# Shaping a nanobody against an archaeal DUF192 protein

The target is a DUF192 domain-containing protein from a Candidatus Woesearchaeota archaeon, and the sequence used here may be just one domain of it.

Target sequence: MITNETKSKVLAKDVIICDNVWLSMRGLMFRKELQKGQALLIDLHKDRSAGIHMFFVNFPIDVIWLNSEKLVVESIEDVKPFTLKDPKKFARYILELPKGTLKQKPVSFGDRFTFGLR

The binder is a nanobody, a single antibody domain with three binding loops, CDR1 to CDR3, on a supporting framework. Both chains are numbered sequentially, without an antibody numbering scheme.

Starting nanobody: EVQLVESGGGQVETGGSLRLSCQASGSLSSIFIVAWFRQRPGKEREFVATILVDLGLTTYGSSVKGRFTISRDNAKSTVYLQMNSLKPEDTAVYYCYALDGFSSSWGQGTQVTVSS

Structure prediction before any mutation:
Amino acid sequence: MITNETKSKVLAKDVIICDNVWLSMRGLMFRKELQKGQALLIDLHKDRSAGIHMFFVNFPIDVIWLNSEKLVVESIEDVKPFTLKDPKKFARYILELPKGTLKQKPVSFGDRFTFGLR
Amino acid sequence: EVQLVESGGGQVETGGSLRLSCQASGSLSSIFIVAWFRQRPGKEREFVATILVDLGLTTYGSSVKGRFTISRDNAKSTVYLQMNSLKPEDTAVYYCYALDGFSSSWGQGTQVTVSS
């Protein structure tokens, strides 16, 4: 379950975890469109400059970048298929959500998230 | 960390063909995705074609589908973009892009100019 603790909002209950290089590169490739309450969470294991790619992802998504303290450092709405997005700040976690999630449940720089990885 | 070198650009008449090459440092088998992007005059960089290196699976931007073909030669560590039926709107700098683990690389670009 993925929660914005600062705003007391649950963003997802069904979470796909990518905690190694292979899973992280594959991400949402070849999957059906994310549904409400679903998310993909990428753990990069340290703060780093790591963009996302939308190759072979045939639906748009919303994206949140979180640092090692699980604080929001950047977000983008409506990332289109076959595009690349590079964050301006270092992040450890990349949270990929259905398009429209951030419109309904906006986030702010420095919002604290909580989620389990184990 | 992968170094990419594009070649094969140049000037060609409308309806002509060119083949671009993107040679990678090291083996292609260590690269997850290779893609071509282009930047037309006054426009943002846009997706052209991509290949998932392991499976050989390809896809194309809508403006080039049916005219361009991406392929690879593992022995030469090279990805190709065969461009047929070229149009003046295909005039751009073409960039090779590679994704390898958490790292990505861009080539320096090669100019393609299609005259009417």

The site on the target includes a helical stretch bearing Val21 and Met25, along with loop residues such as Met29, Phe30, Arg48, His53, Phe55, Phe56 and Leu84. All structures and binding effects here are computed, not measured. Each step makes one or more substitutions in the working design, the best so far, and is judged against it.

## CDR3 and the Phe55 patch

What happens when Ser104 to Lys puts a positive charge in CDR3? The substitution is predicted to be neutral, and Ser104 stays. The serine has no steady contact, while the lysine forms a salt bridge with the target's Asp86. Ion pairs near solvent often gain little, because both partners are already well served by water.

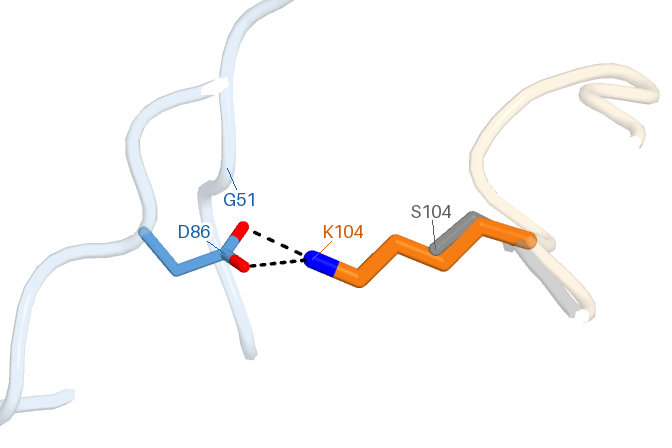
Ser104 to Lys near the target's Gly51 and Asp86, with the old side chain gray, the new one orange and target residues blue. In every panel, a dashed line is a polar contact in that particular model; the description keeps to bonds found in a majority of the models.

How does Ile33 to Leu in CDR1 fare alongside Phe102 to Tyr in CDR3? The pair scores about level with the working design and is not kept. Leu33 rests on the target's Phe55, as isoleucine does. Tyr102 gives up contact with the target's Ser24 but adds a hydrogen bond to the Val21 backbone, and the binder's Leu99 reaches Met25. These rearrangements bring no net gain.

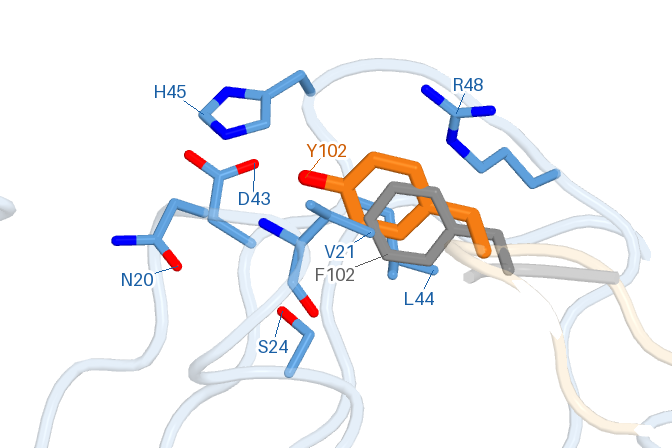
Phe102 to Tyr among target residues including Val21, Ser24, Leu44 and Arg48.

What about Ala35 to Ile in CDR1 with Tyr97 to Leu in CDR3? This combination is expected to hurt. Both original residues touch the target's Phe55, and Tyr97 also meets Leu84. Ile35 keeps its contact, but Leu97 reaches only Leu84. Losing the aromatic partner for Phe55 may be the cost, though the larger residue at 35 could also crowd the patch.

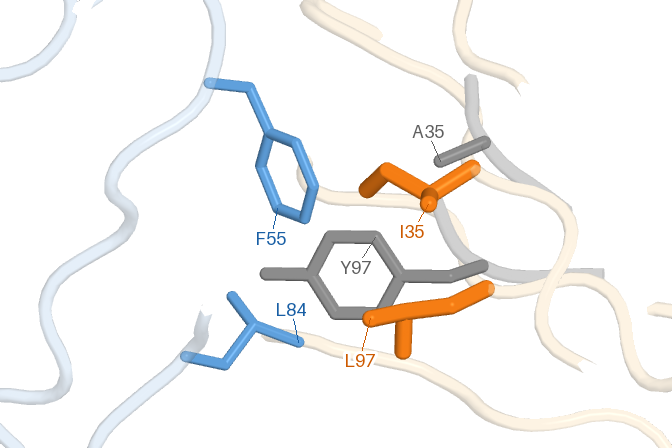
Tyr97 to Leu and Ala35 to Ile beside the target's Phe55 and Leu84.

What do Thr50 to Ser and Thr58 to Gly do in CDR2? Together they are predicted to be deleterious. Thr50 lies against the target's Phe55 and Phe56, whereas serine, one methyl group smaller, holds only Phe55. Position 58 merely grazes Phe56 either way, though glycine may loosen the loop. New CDR1 contacts with the target's Arg26 and Phe56 do not compensate.

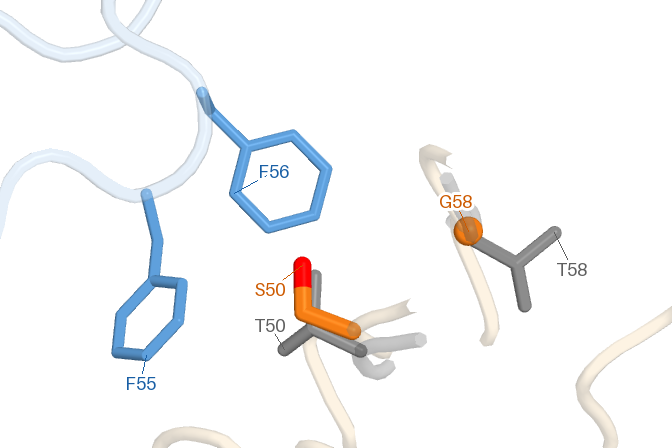
Thr50 to Ser and Thr58 to Gly next to the target's Phe55 and Phe56.

How does the design take Ile33 to Trp, Thr59 to Phe and Gly101 to Lys, one in each loop? It scores far below the working design. Before the change, Ile33 touches the target's Phe55, Thr59 touches Phe56 and Phe82, and Gly101 skims Val21 and Met25. Afterward the complex cannot be modelled reliably. Three larger side chains may overfill the interface, but none can be singled out.

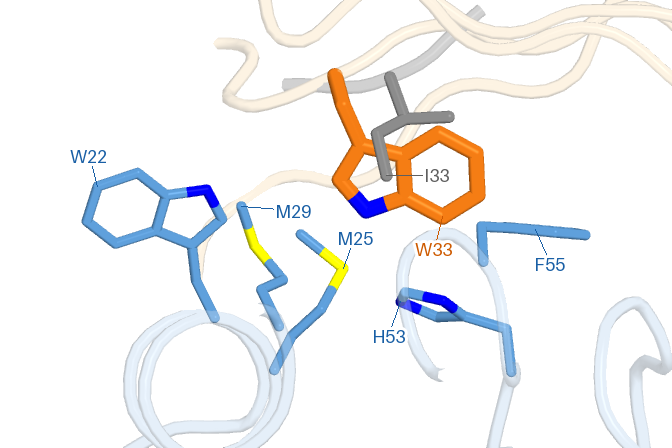
Ile33 to Trp with the target's Trp22, Met25, Met29, His53 and Phe55.

## Around Val21, Met29 and Phe30

What does Phe102 to Tyr do on its own? It is predicted to be beneficial, and Tyr102 enters the working design. The ring keeps its contacts with the target's Val21, Leu44 and Arg48, loses Ser24, and hydrogen-bonds to the Val21 backbone. Tyrosine seems to suit this spot by offering both a flat packing surface and a polar tip. The earlier pairing with Leu33 did not show this benefit.

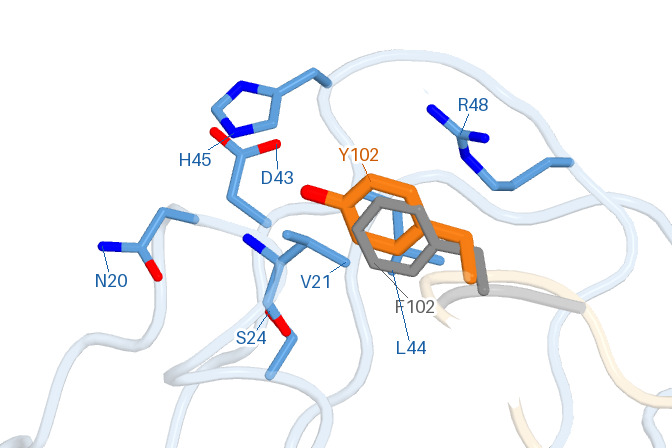
Phe102 to Tyr near the target's Val21, Ser24, Leu44 and Arg48.

What follows from Leu57 to Asp in CDR2 together with Tyr102 to Phe? The result is computed to be unfavorable. Phe102 gives back the hydrogen bond just gained, which could account for the drop. In addition, Leu57 covers the target's Phe30 and Phe56, while aspartate touches only Phe56 and puts a charge against a nonpolar surface.

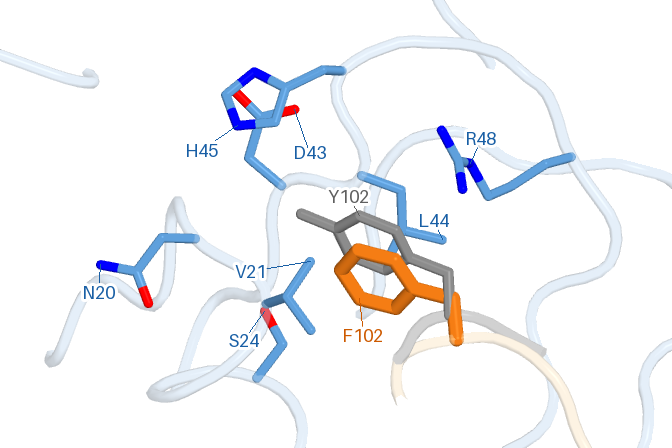
Tyr102 to Phe amid target residues including Val21, Ser24, Leu44 and Arg48.

Where does Leu52 to Tyr in CDR2, with Tyr97 to Ala, leave the design? The pair is predicted to be very harmful. Tyr52 keeps leucine's contacts with the target's Met29, Phe30 and Phe56. Ala97, however, loses Phe55 and hardly reaches Leu84, and the framework's Phe37 also slips off Leu84. The binder's Leu99 picks up Met25 and Leu84, but the missing ring probably leaves a gap. Tyr52 may share the blame.

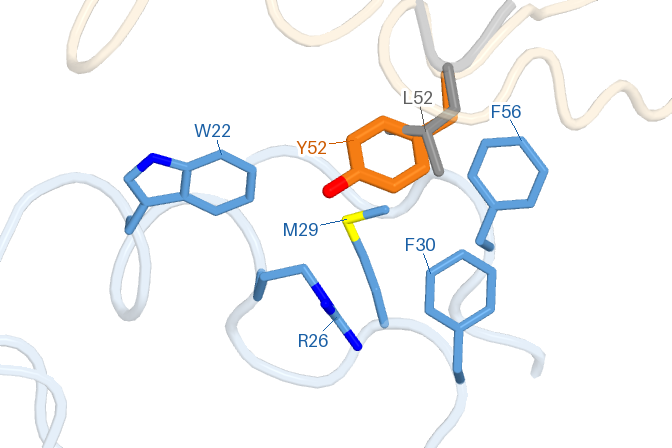
Leu52 to Tyr with the target's Trp22, Arg26, Met29, Phe30 and Phe56.

How does Ser104 to Lys behave with Tyr102 in place? It is predicted to be harmless but no help, so it is left out. The lysine again pairs with the target's Asp86 where serine has no lasting partner, and again the added contact makes little difference.

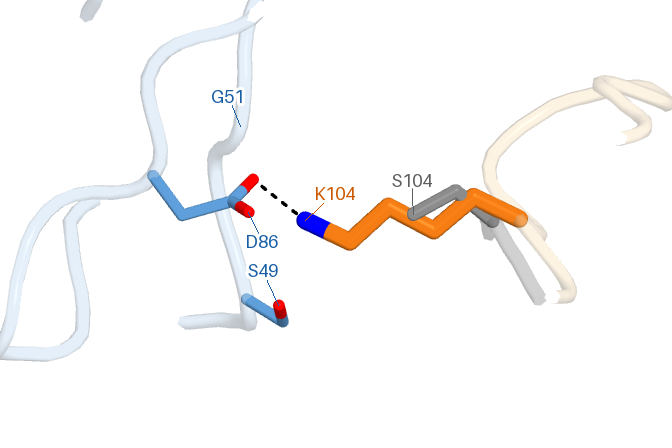
Ser104 to Lys near the target's Ser49, Gly51 and Asp86.

What comes of Phe32 to Val in CDR1 plus Leu57 to Met? This design is expected to bind far less well. Phe32 spans the target's Met25 and Met29, but valine reaches only Met25. Met57 keeps leucine's contacts with Phe30 and Phe56. Aromatic rings pack well against methionine, so the lost ring is the more visible suspect, although neither substitution is tested alone.

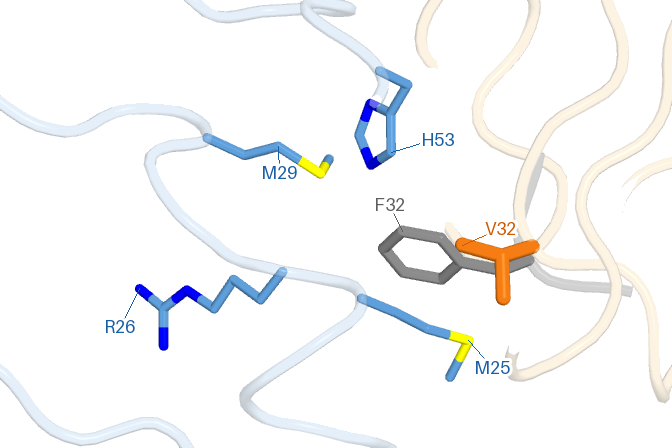
Phe32 to Val beside the target's Met25, Arg26, Met29 and His53.

## The nonpolar center and its neighboring loops

What is the effect of Thr50 to Val in CDR2 and Leu99 to Ile in CDR3? The pair scores above the working design, and both are carried forward. Valine keeps threonine's shape and its contacts with the target's Phe55 and Phe56, but replaces a hydroxyl with a methyl better suited to those rings. Leu99 touches only His53, while Ile99 adds Met25 and Phe55. Either or both could explain the gain.

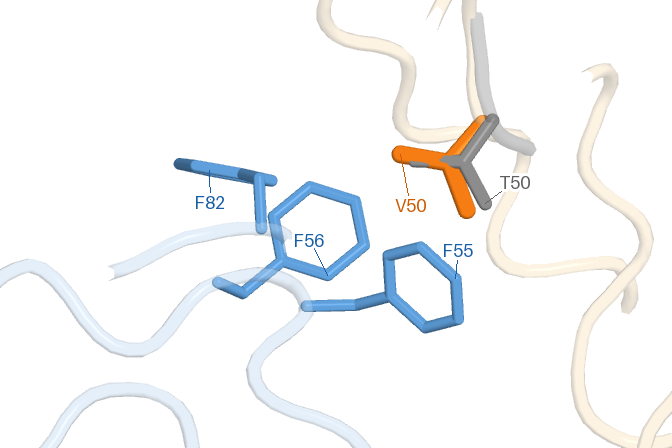
Thr50 to Val by the target's Phe55, Phe56 and Phe82.

What if Phe32 to Leu, Ile33 to Tyr and Tyr102 to Asn arrive together? They are computed to be highly unfavorable. The substitutions remove the ring on the target's Met25 and Met29, enlarge the residue now touching Met29 and Phe55, and remove the ring by Val21, Leu44 and Arg48. No trustworthy bound arrangement emerges, so the new contacts cannot be read.

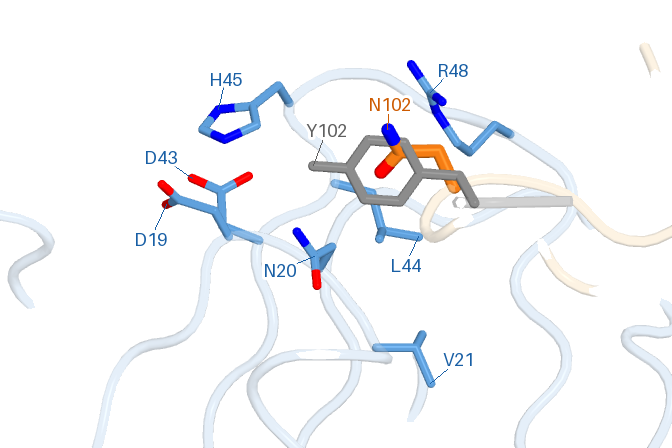
Tyr102 to Asn with target residues including Val21, Leu44 and Arg48.

How do Leu52 to Val and Gly101 to Trp play out? They are expected to hurt badly. Val52 keeps the target's Phe56 but loses Met29 and Phe30. Trp101 presses on Val21 and Met25, which glycine only brushes, yet the neighboring Tyr102 loses its hydrogen bond. The bulky ring may win its contacts by displacing the loop.

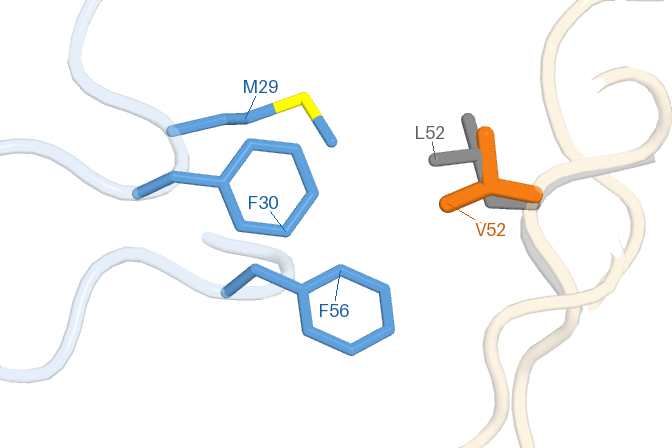
Leu52 to Val beside the target's Met29, Phe30 and Phe56.

And Leu52 to Phe combined with Tyr102 to Asn? This version falls far below the working design. Phe52 retains the target's Met29, Phe30 and Phe56, so its contacts reveal no problem. Asn102 still touches Val21 and gains a backbone hydrogen bond with Arg48, but loses the bond to Val21 and the packing against Leu44 and Arg48. A small polar residue seems a poor stand-in for the ring.

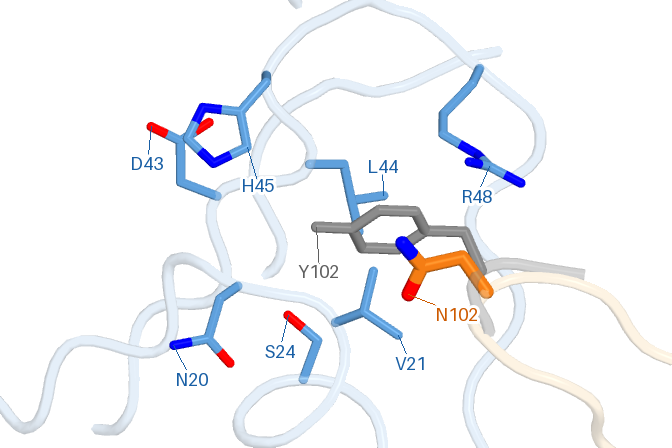
Tyr102 to Asn near the target's Val21, Ser24, Leu44 and Arg48.

What about the trio of Ile33 to Leu, Leu52 to Arg and Leu57 to Phe? It is predicted to be strongly deleterious. Leu33 keeps the target's Phe55 but drops Met29, and Phe57 preserves the contacts with Phe30 and Phe56. Arg52 loses Met29 and Phe30, holding only Phe56. Bringing a charge into this greasy patch while uncovering Met29 is a plausible cause.

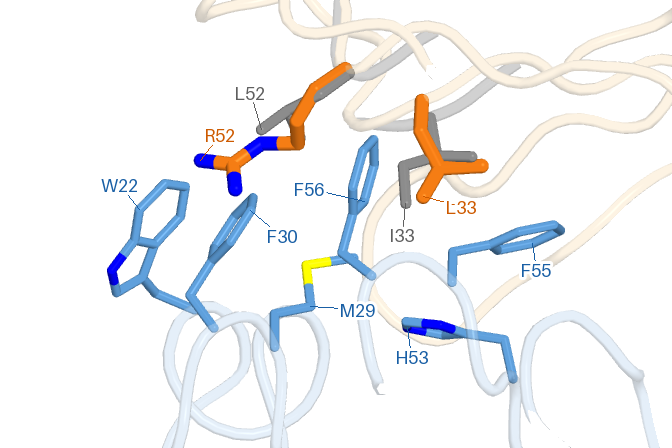
Leu52 to Arg and Ile33 to Leu with target residues including Met29, Phe30, Phe55 and Phe56.

## CDR3 between Met25 and Gly51

What does Ser104 to Lys do now that Val50 and Ile99 are present? The predicted effect is neutral, and serine remains. This time the lysine lies against the target's Gly51 and hydrogen-bonds to its backbone, with no salt bridge to Asp86. Its changing partners suggest a flexible side chain with no strongly preferred position.

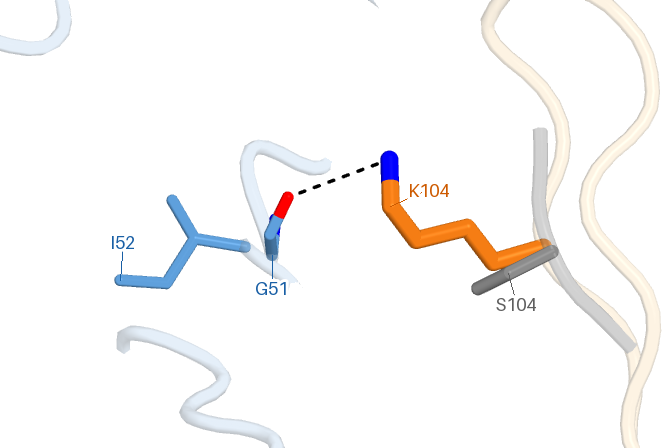
Ser104 to Lys next to the target's Gly51 and Ile52.

What does Gly101 to Pro do to the design? It is predicted to be harmful. Proline makes a firmer contact than glycine with the target's Met25, but next door Tyr102 loses its hydrogen bond to Val21 and its packing on Leu44 and Arg48. Glycine probably gives the loop the freedom or room to seat the tyrosine, which also fits the poor results of the designs containing Lys101 or Trp101.

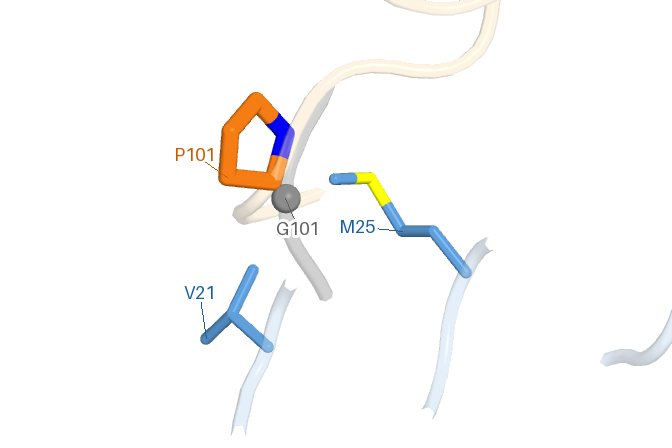
Gly101 to Pro near the target's Val21 and Met25.

How do Ile33 to Leu, Asp100 to Gln and Ser104 to Lys fare as a set? They are predicted to be helpful, and all three join the working design. Leu33 keeps the target's Phe55 and drops Met29, position 100 only grazes Met25 before and after, and Lys104 again bonds to the Gly51 backbone. The binder's Ile99 loses Phe55. These contacts do not explain the gain. Removing a negative charge from CDR3 may matter, but Gln100 is never tested alone.

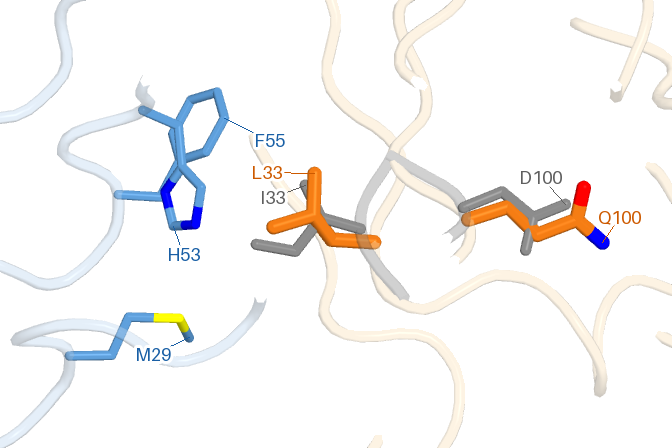
Ile33 to Leu and Asp100 to Gln with the target's Met29, His53 and Phe55.

## The whole interface

That design is the best overall. It carries Leu33, Val50, Ile99, Gln100, Tyr102 and Lys104, scores far above the starting nanobody, and has a confidently predicted interface.

Final nanobody: EVQLVESGGGQVETGGSLRLSCQASGSLSSIFLVAWFRQRPGKEREFVAVILVDLGLTTYGSSVKGRFTISRDNAKSTVYLQMNSLKPEDTAVYYCYAIQGYSKSWGQGTQVTVSS

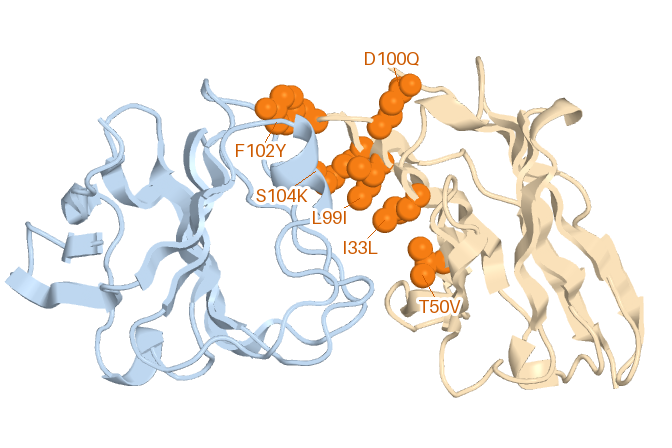
The final complex, with the target pale blue, the binder pale orange and side chains that differ from the start as orange spheres.

The predictions favor a closely fitted nonpolar surface over the target's Phe55, Phe56, Phe82 and Leu84. The binder builds it from aromatic residues at 37, 47, 97 and 106 and modest side chains at 33, 35, 50 and 59. Leu52 and Leu57 cover the Phe30 side, Phe32 spans Met25 and Met29, and Ile99 meets Met25 and His53. Most of this evidence comes from combined substitutions, so individual preferences remain tentative.

The clearest preference is for tyrosine at 102, packing against the target and bonding to its Val21 backbone, with glycine beside it at 101. Lysine at 104 is tolerated but brings no predicted gain alone. The models argue against removing the rings at 32, 97 or 102, replacing Leu52, placing charges on the Phe30 and Phe56 patch, and adding bulky rings at 33 or bulk and rigidity at 101.